# Tuning a minibinder against holo-[acyl-carrier-protein] synthase

The target is bacterial holo-[acyl-carrier-protein] synthase.

Target sequence: MIIGIGTDIIEVQRLQKAIERFGDRFIRRVFTENEIKYSEGKASRFQHLAVRFGAKEALLKAMGTGLRDGILWHEIEIRNDELGKPKIFCSGKCLQKLNDLDVENIHVSLTHAEKYGVATVILEK

Starting binder sequence: DNKWEVLLLWVWRDQKTGLLEVLAIVYNEKKEKLAWVQIDEEDAKIQVVDDEDEDDKGNVRVDLDAVRADLEDQGVDEDLIDAVVDLVEKANQ

Every structure and binding outcome here is predicted by computer, and none has been measured.

## The loop at position 50 and the first strand

The first candidate, D50W, is far less likely to bind, by the model. Asp50 sits in a binder loop and forms a salt bridge with the target's Arg29. Tryptophan removes the negative charge and adds a bulky ring, and the binder can no longer be placed reliably on the target. The starting sequence remains the working design.

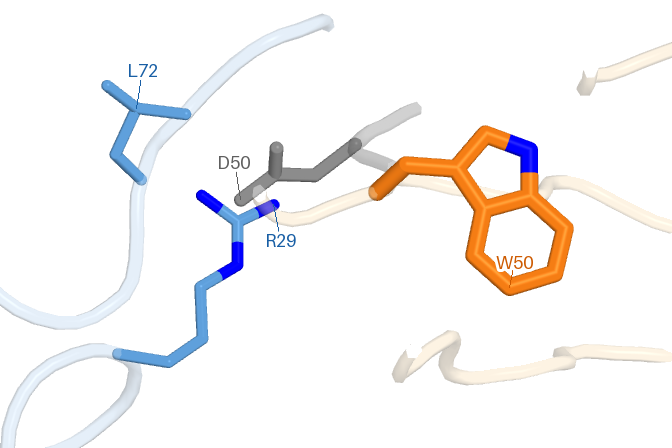
D50W beside target Arg29 and Leu72, with the old side chain in gray, the new one in orange and target residues in blue. Only one of the repeated predictions is pictured each time, with dashes for its possible hydrogen bonds; the discussion ignores those that don't recur across predictions.

W10K is predicted to strengthen binding and joins the working design. On the binder's first strand, Trp10 lies against target Phe53 and Glu57. Lysine keeps contact with Glu57, forms a salt bridge with target Asp8 and donates a hydrogen bond to the backbone of target Ile9. Elsewhere, binder Gln38 gains contact with target Arg68. A flexible, positive side chain seems to suit this acidic patch better than an aromatic ring.

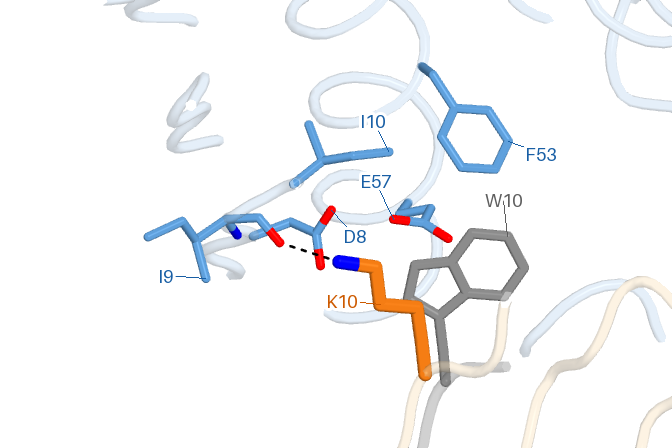
W10K among target Asp8, Ile9, Ile10, Phe53 and Glu57.

## Acidic side chains and binder Trp12

With D40W and D70W together, predicted binding is essentially unchanged, and neither is kept. Binder Asp40, on the third strand, and Asp70, on the first helix, form salt bridges with target Arg68 and Arg14 respectively. The tryptophans rest against the same arginines, while binder Glu21 and Gln38 lose their contacts with Arg68. Aromatic rings can pack well against arginine, which may offset the lost charge pairing.

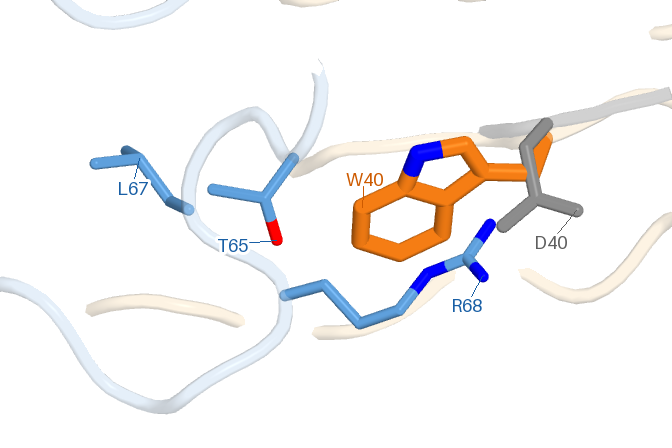
D40W near target Thr65, Leu67 and Arg68.

The W12Q candidate is expected to be a weaker binder and is set aside. Trp12, on the binder's first strand, leans on target Lys61, which glutamine hardly reaches. The binder also shifts: its Leu7 moves from target Phe22 to Lys17 and Ala18, and its Leu8 leaves target Phe53. Binder Lys10 loses its hydrogen bond to target Ile9 and ends up near the like charge of Lys61. The large ring may help hold the whole strand in position.

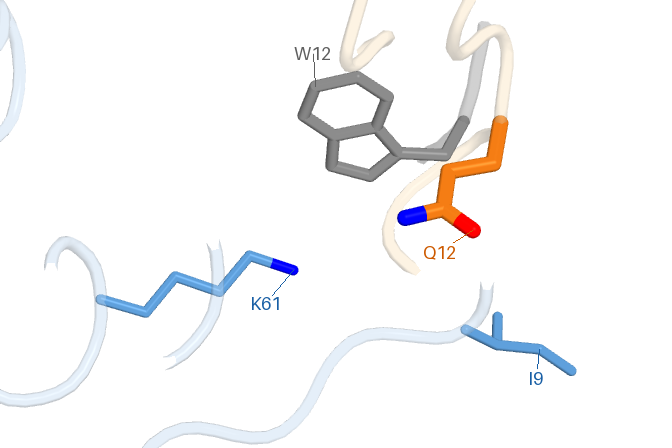
W12Q with target Ile9 and Lys61, the old binder overlaid on the new pose.

D50Y sharply reduces predicted binding, so Asp50 stays. Tyrosine cannot reproduce the binder loop's salt bridge to target Arg29, and again the model finds no convincing arrangement for the complex. Since both replacements at this position are large and uncharged, the cause could be lost charge, added bulk or both.

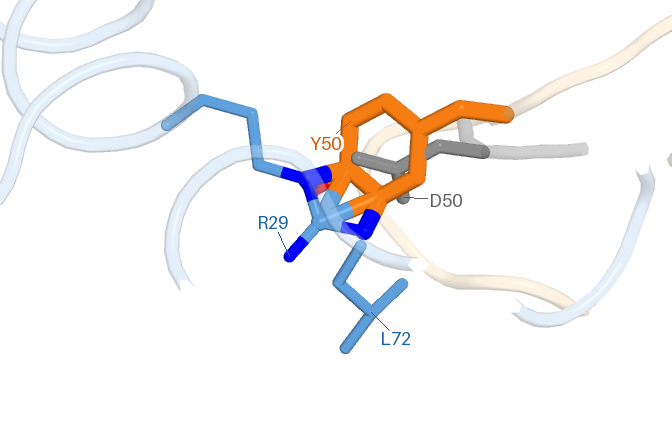
D50Y beside target Arg29 and Leu72.

Predicted binding improves with E32D, which is carried forward. Glu32, on the binder's third strand, uses its backbone to hydrogen-bond with target Arg25. Aspartate preserves that bond and adds a salt bridge to the same arginine. The charge is identical, but a side chain one carbon shorter apparently puts it in a more useful place.

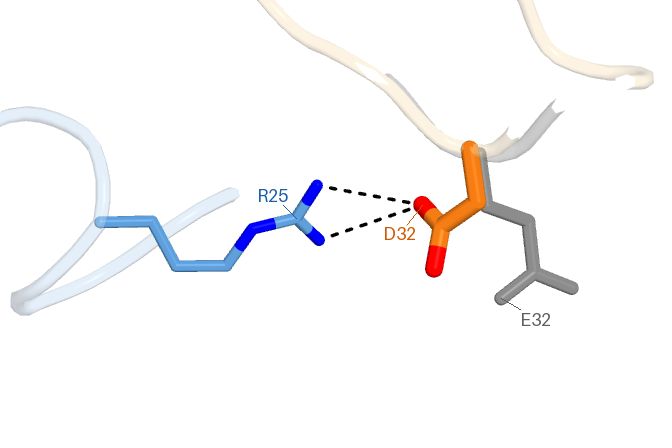
E32D next to target Arg25.

## Around the target's Leu67

V49M makes no real difference to predicted binding and is not retained. Val49, in a binder loop, sits against target Leu67. The longer methionine maintains that hydrophobic contact and also reaches target Arg68. Touching more of the target does not automatically help, perhaps because holding a flexible side chain still has a cost of its own.

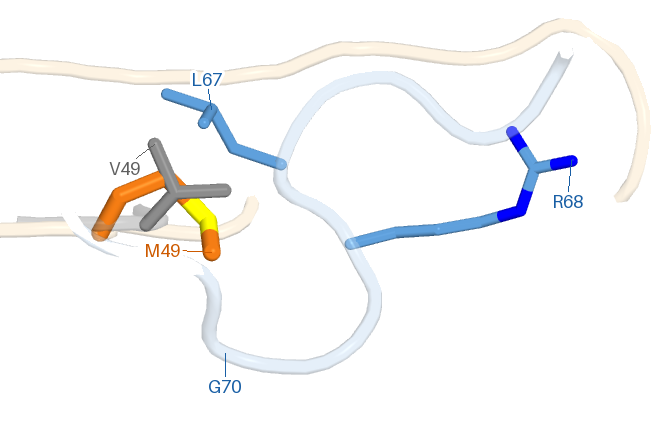
V49M with target Leu67, Arg68 and Gly70.

By the model, L23Q is about as likely to bind as the working design, which keeps its leucine. Leu23, on the binder's second strand, nestles against target Leu67 and Trp73. Glutamine stays on Trp73 but trades Leu67 for a hydrogen bond to target Glu57, while binder Lys10 stops packing against that glutamate. The polar gain and the packing losses may roughly cancel.

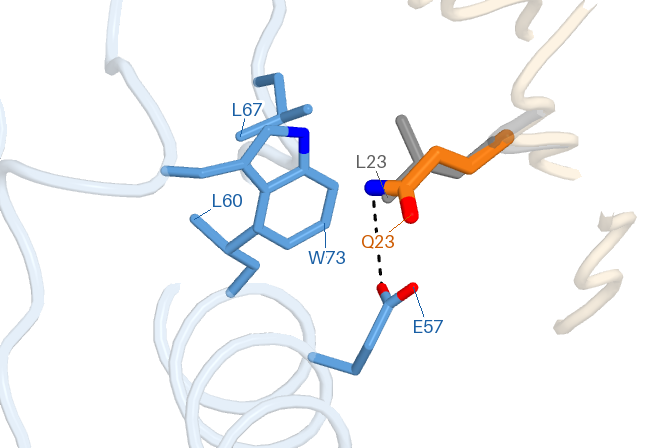
L23Q among target Glu57, Leu60, Leu67 and Trp73.

## The binder's polar surface

The pairing of D43Q and E52D leaves predicted binding about where it was, and is not adopted. Both positions lie in binder loops. Asp43 only grazes target Arg68, and glutamine there has no lasting partner. Asp52 turns a faint contact with target Arg25 into a salt bridge, but binder Leu23 and Gln38 lose their packing against target Leu67 and Gly66 respectively. A new salt bridge has to be weighed against what changes around it.

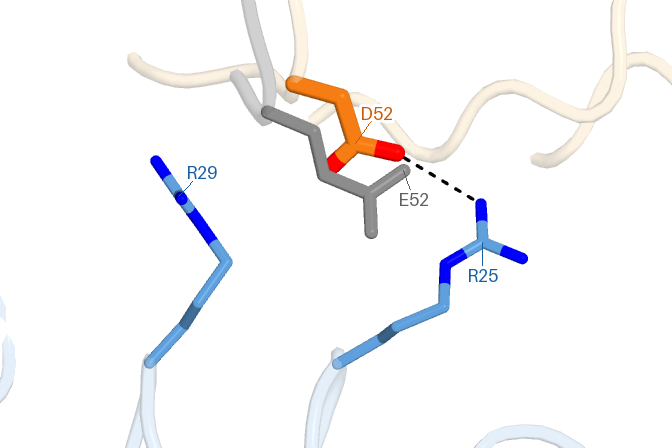
E52D near target Arg25 and Arg29.

A candidate carrying Q47E and D63N is level with the working design by the score, so both binder loop positions stay as they are. Residue 47 only brushes target Arg68, whether as glutamine or glutamate, and residue 63 makes no consistent contact in either form. Changing charge probably matters little when the side chains are so loosely engaged.

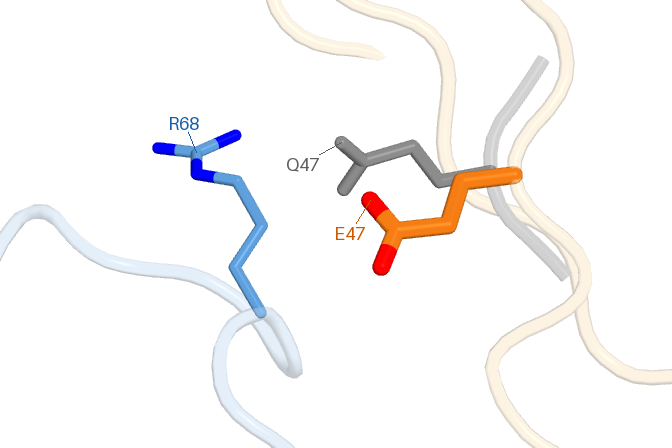
Q47E beside target Arg68.

Combining D32W with D73W is predicted to weaken binding greatly, and both are discarded. Binder Asp32 holds target Arg25, while Asp73, on the binder's first helix, pairs with target Arg14 despite lying near the like charge of target Glu11. With bulky neutral rings replacing these acids, the model cannot settle on a bound position. Lost salt bridges are a plausible cause, though the effect cannot be assigned to either mutation alone.

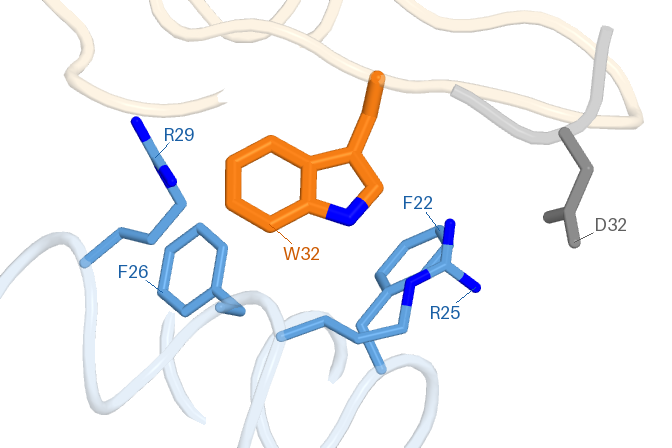
D32W with target Phe22, Arg25, Phe26 and Arg29, the variant overlaid on the earlier design's pose.

## Along the first strand

L7V is superior by the score and enters the working design. Binder Leu7 contacts target Phe22, and valine touches both Phe22 and Ala18 on that helical surface. Meanwhile, binder Trp36 loses contact with target Phe26. The compact side chain may fit more snugly here, and valine's branching close to the backbone generally suits a β-strand.

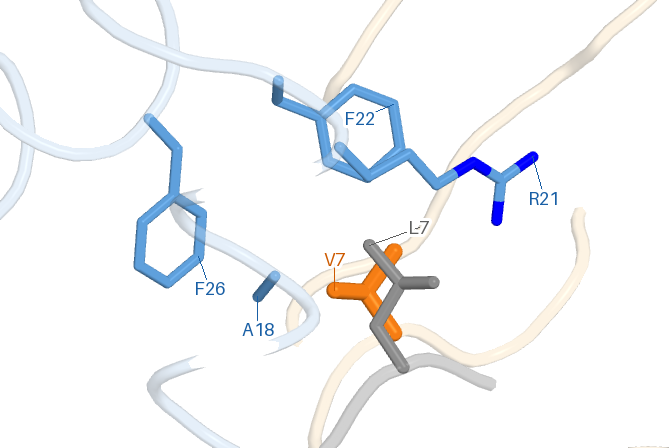
L7V facing target Ala18, Arg21, Phe22 and Phe26.

With W12G, predicted binding is reduced, and the tryptophan stays. Glycine has no side chain to replace the packing of binder Trp12 against target Lys61, and binder Leu8 also loses its hold on target Arg14 and Phe26. As with glutamine, the effects spread along the strand, supporting the idea that the large ring steadies its neighbors.

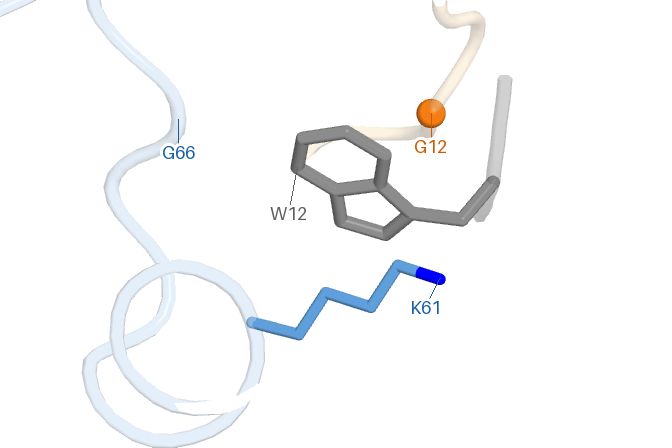
W12G near target Lys61 and Gly66.

## Facing the target's Arg68 loop and Phe26

The candidate with E21K and I25L is expected to be a much stronger binder and becomes the working design. Both mutations are on the binder's second strand. Position 21 gives up a salt bridge with target Arg68, and the new lysine only skims target Gly64 and Thr65. Leu25 rests on target Phe26, as isoleucine does.

More happens at binder Trp36, which leaves target Arg29 and settles against Phe26, Val30 and Phe53. Binder Val7 loses target Ala18, and binder Gln38 loses a hydrogen bond to the backbone of Arg68. Better hydrophobic burial of Trp36 could explain the gain, but neither mutation can be credited alone.

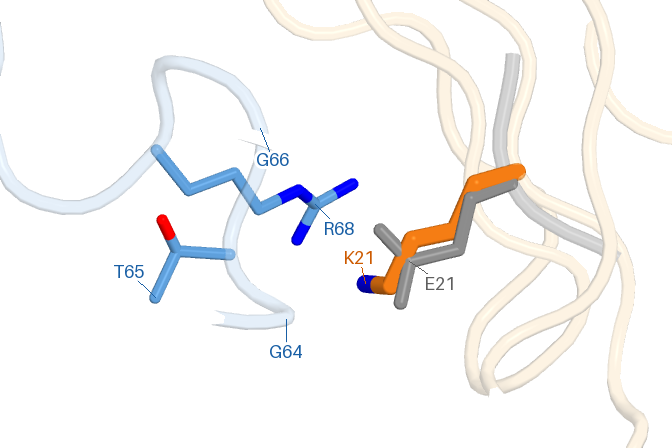
E21K alongside target Gly64, Thr65, Gly66 and Arg68.

D40A is inferior by the score and is dropped. Binder Asp40 both lies against target Arg68 and pairs with its charge, whereas alanine scarcely reaches it. Binder Trp12 also loses target Gly66, and binder Asp50 loses hydrogen bonds to target Arg29 and Trp73. Since tryptophan is tolerated at position 40 in an earlier double mutant, substantial contact with Arg68 may matter more than charge itself.

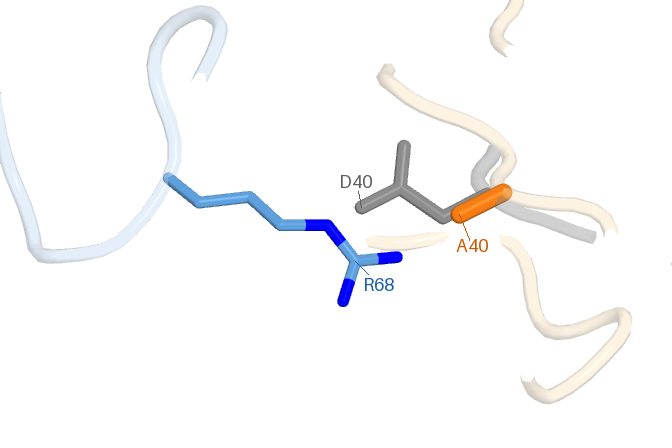
D40A next to target Arg68.

For K21H, predicted binding is about the same, and Lys21 is retained. The binder's lysine lightly touches target Gly64 and Thr65, while histidine makes equally slight contact with target Arg68. Binder Gln38, Asp43 and Gln47 each lose an interaction with that arginine. The contacts do not explain why these losses cost so little.

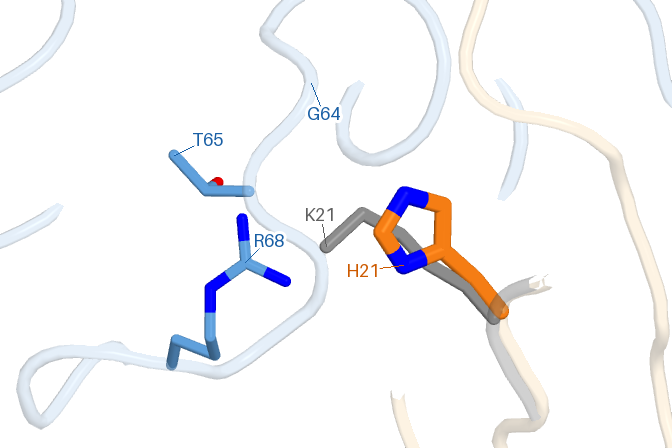
K21H near target Gly64, Thr65 and Arg68.

## What the target wants from a binder

The best design overall carries L7V, W10K, E21K, I25L and E32D. By the model, it is far more likely to bind than the starting sequence, and its interface is predicted with confidence.

Final binder sequence: DNKWEVVLLKVWRDQKTGLLKVLALVYNEKKDKLAWVQIDEEDAKIQVVDDEDEDDKGNVRVDLDAVRADLEDQGVDEDLIDAVVDLVEKANQ

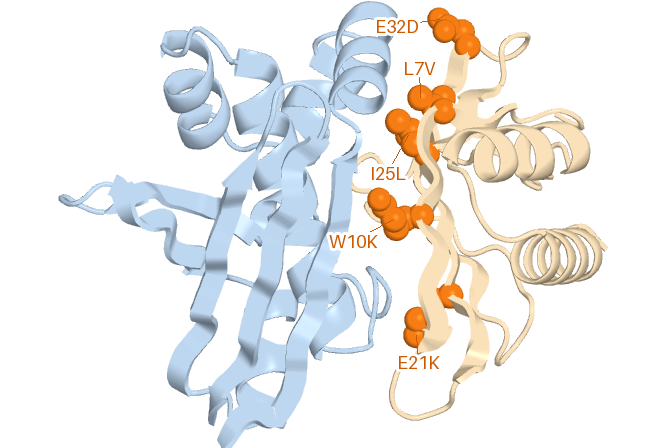
The final complex, with the target in pale blue, the binder in pale orange and side chains that differ from the start as orange spheres.

The predictions favor a hydrophobic sheet face against the target's helices. Binder Val7, Tyr27 and Leu34 cover target Phe22, while binder Leu8, Leu25 and Trp36 gather around target Phe26. Trp36 also reaches target Val30, Phe53 and Trp73. Several of these positions are never varied, so their importance is inferred from the structure. Beside them, the model prefers lysine to tryptophan at binder position 10, facing target Asp8 and Glu57, and a large ring at position 12, against target Lys61 and Gly66.

Around this center, the favored design meets the target's arginines with aspartates: binder Asp32 pairs with Arg25, Asp50 with Arg29, Asp40 with Arg68, and Asp70 and Asp73 with Arg14. Acid is not needed everywhere, since lysine at position 21 together with leucine at 25 is preferred to the original glutamate and isoleucine. Binder positions 23, 47 and 49 tolerate the alternatives tried.

The changes to avoid, by these predictions, are shrinking binder Trp12, trimming Asp40 to alanine, and placing bulky aromatics at position 50 or at positions 32 and 73 together.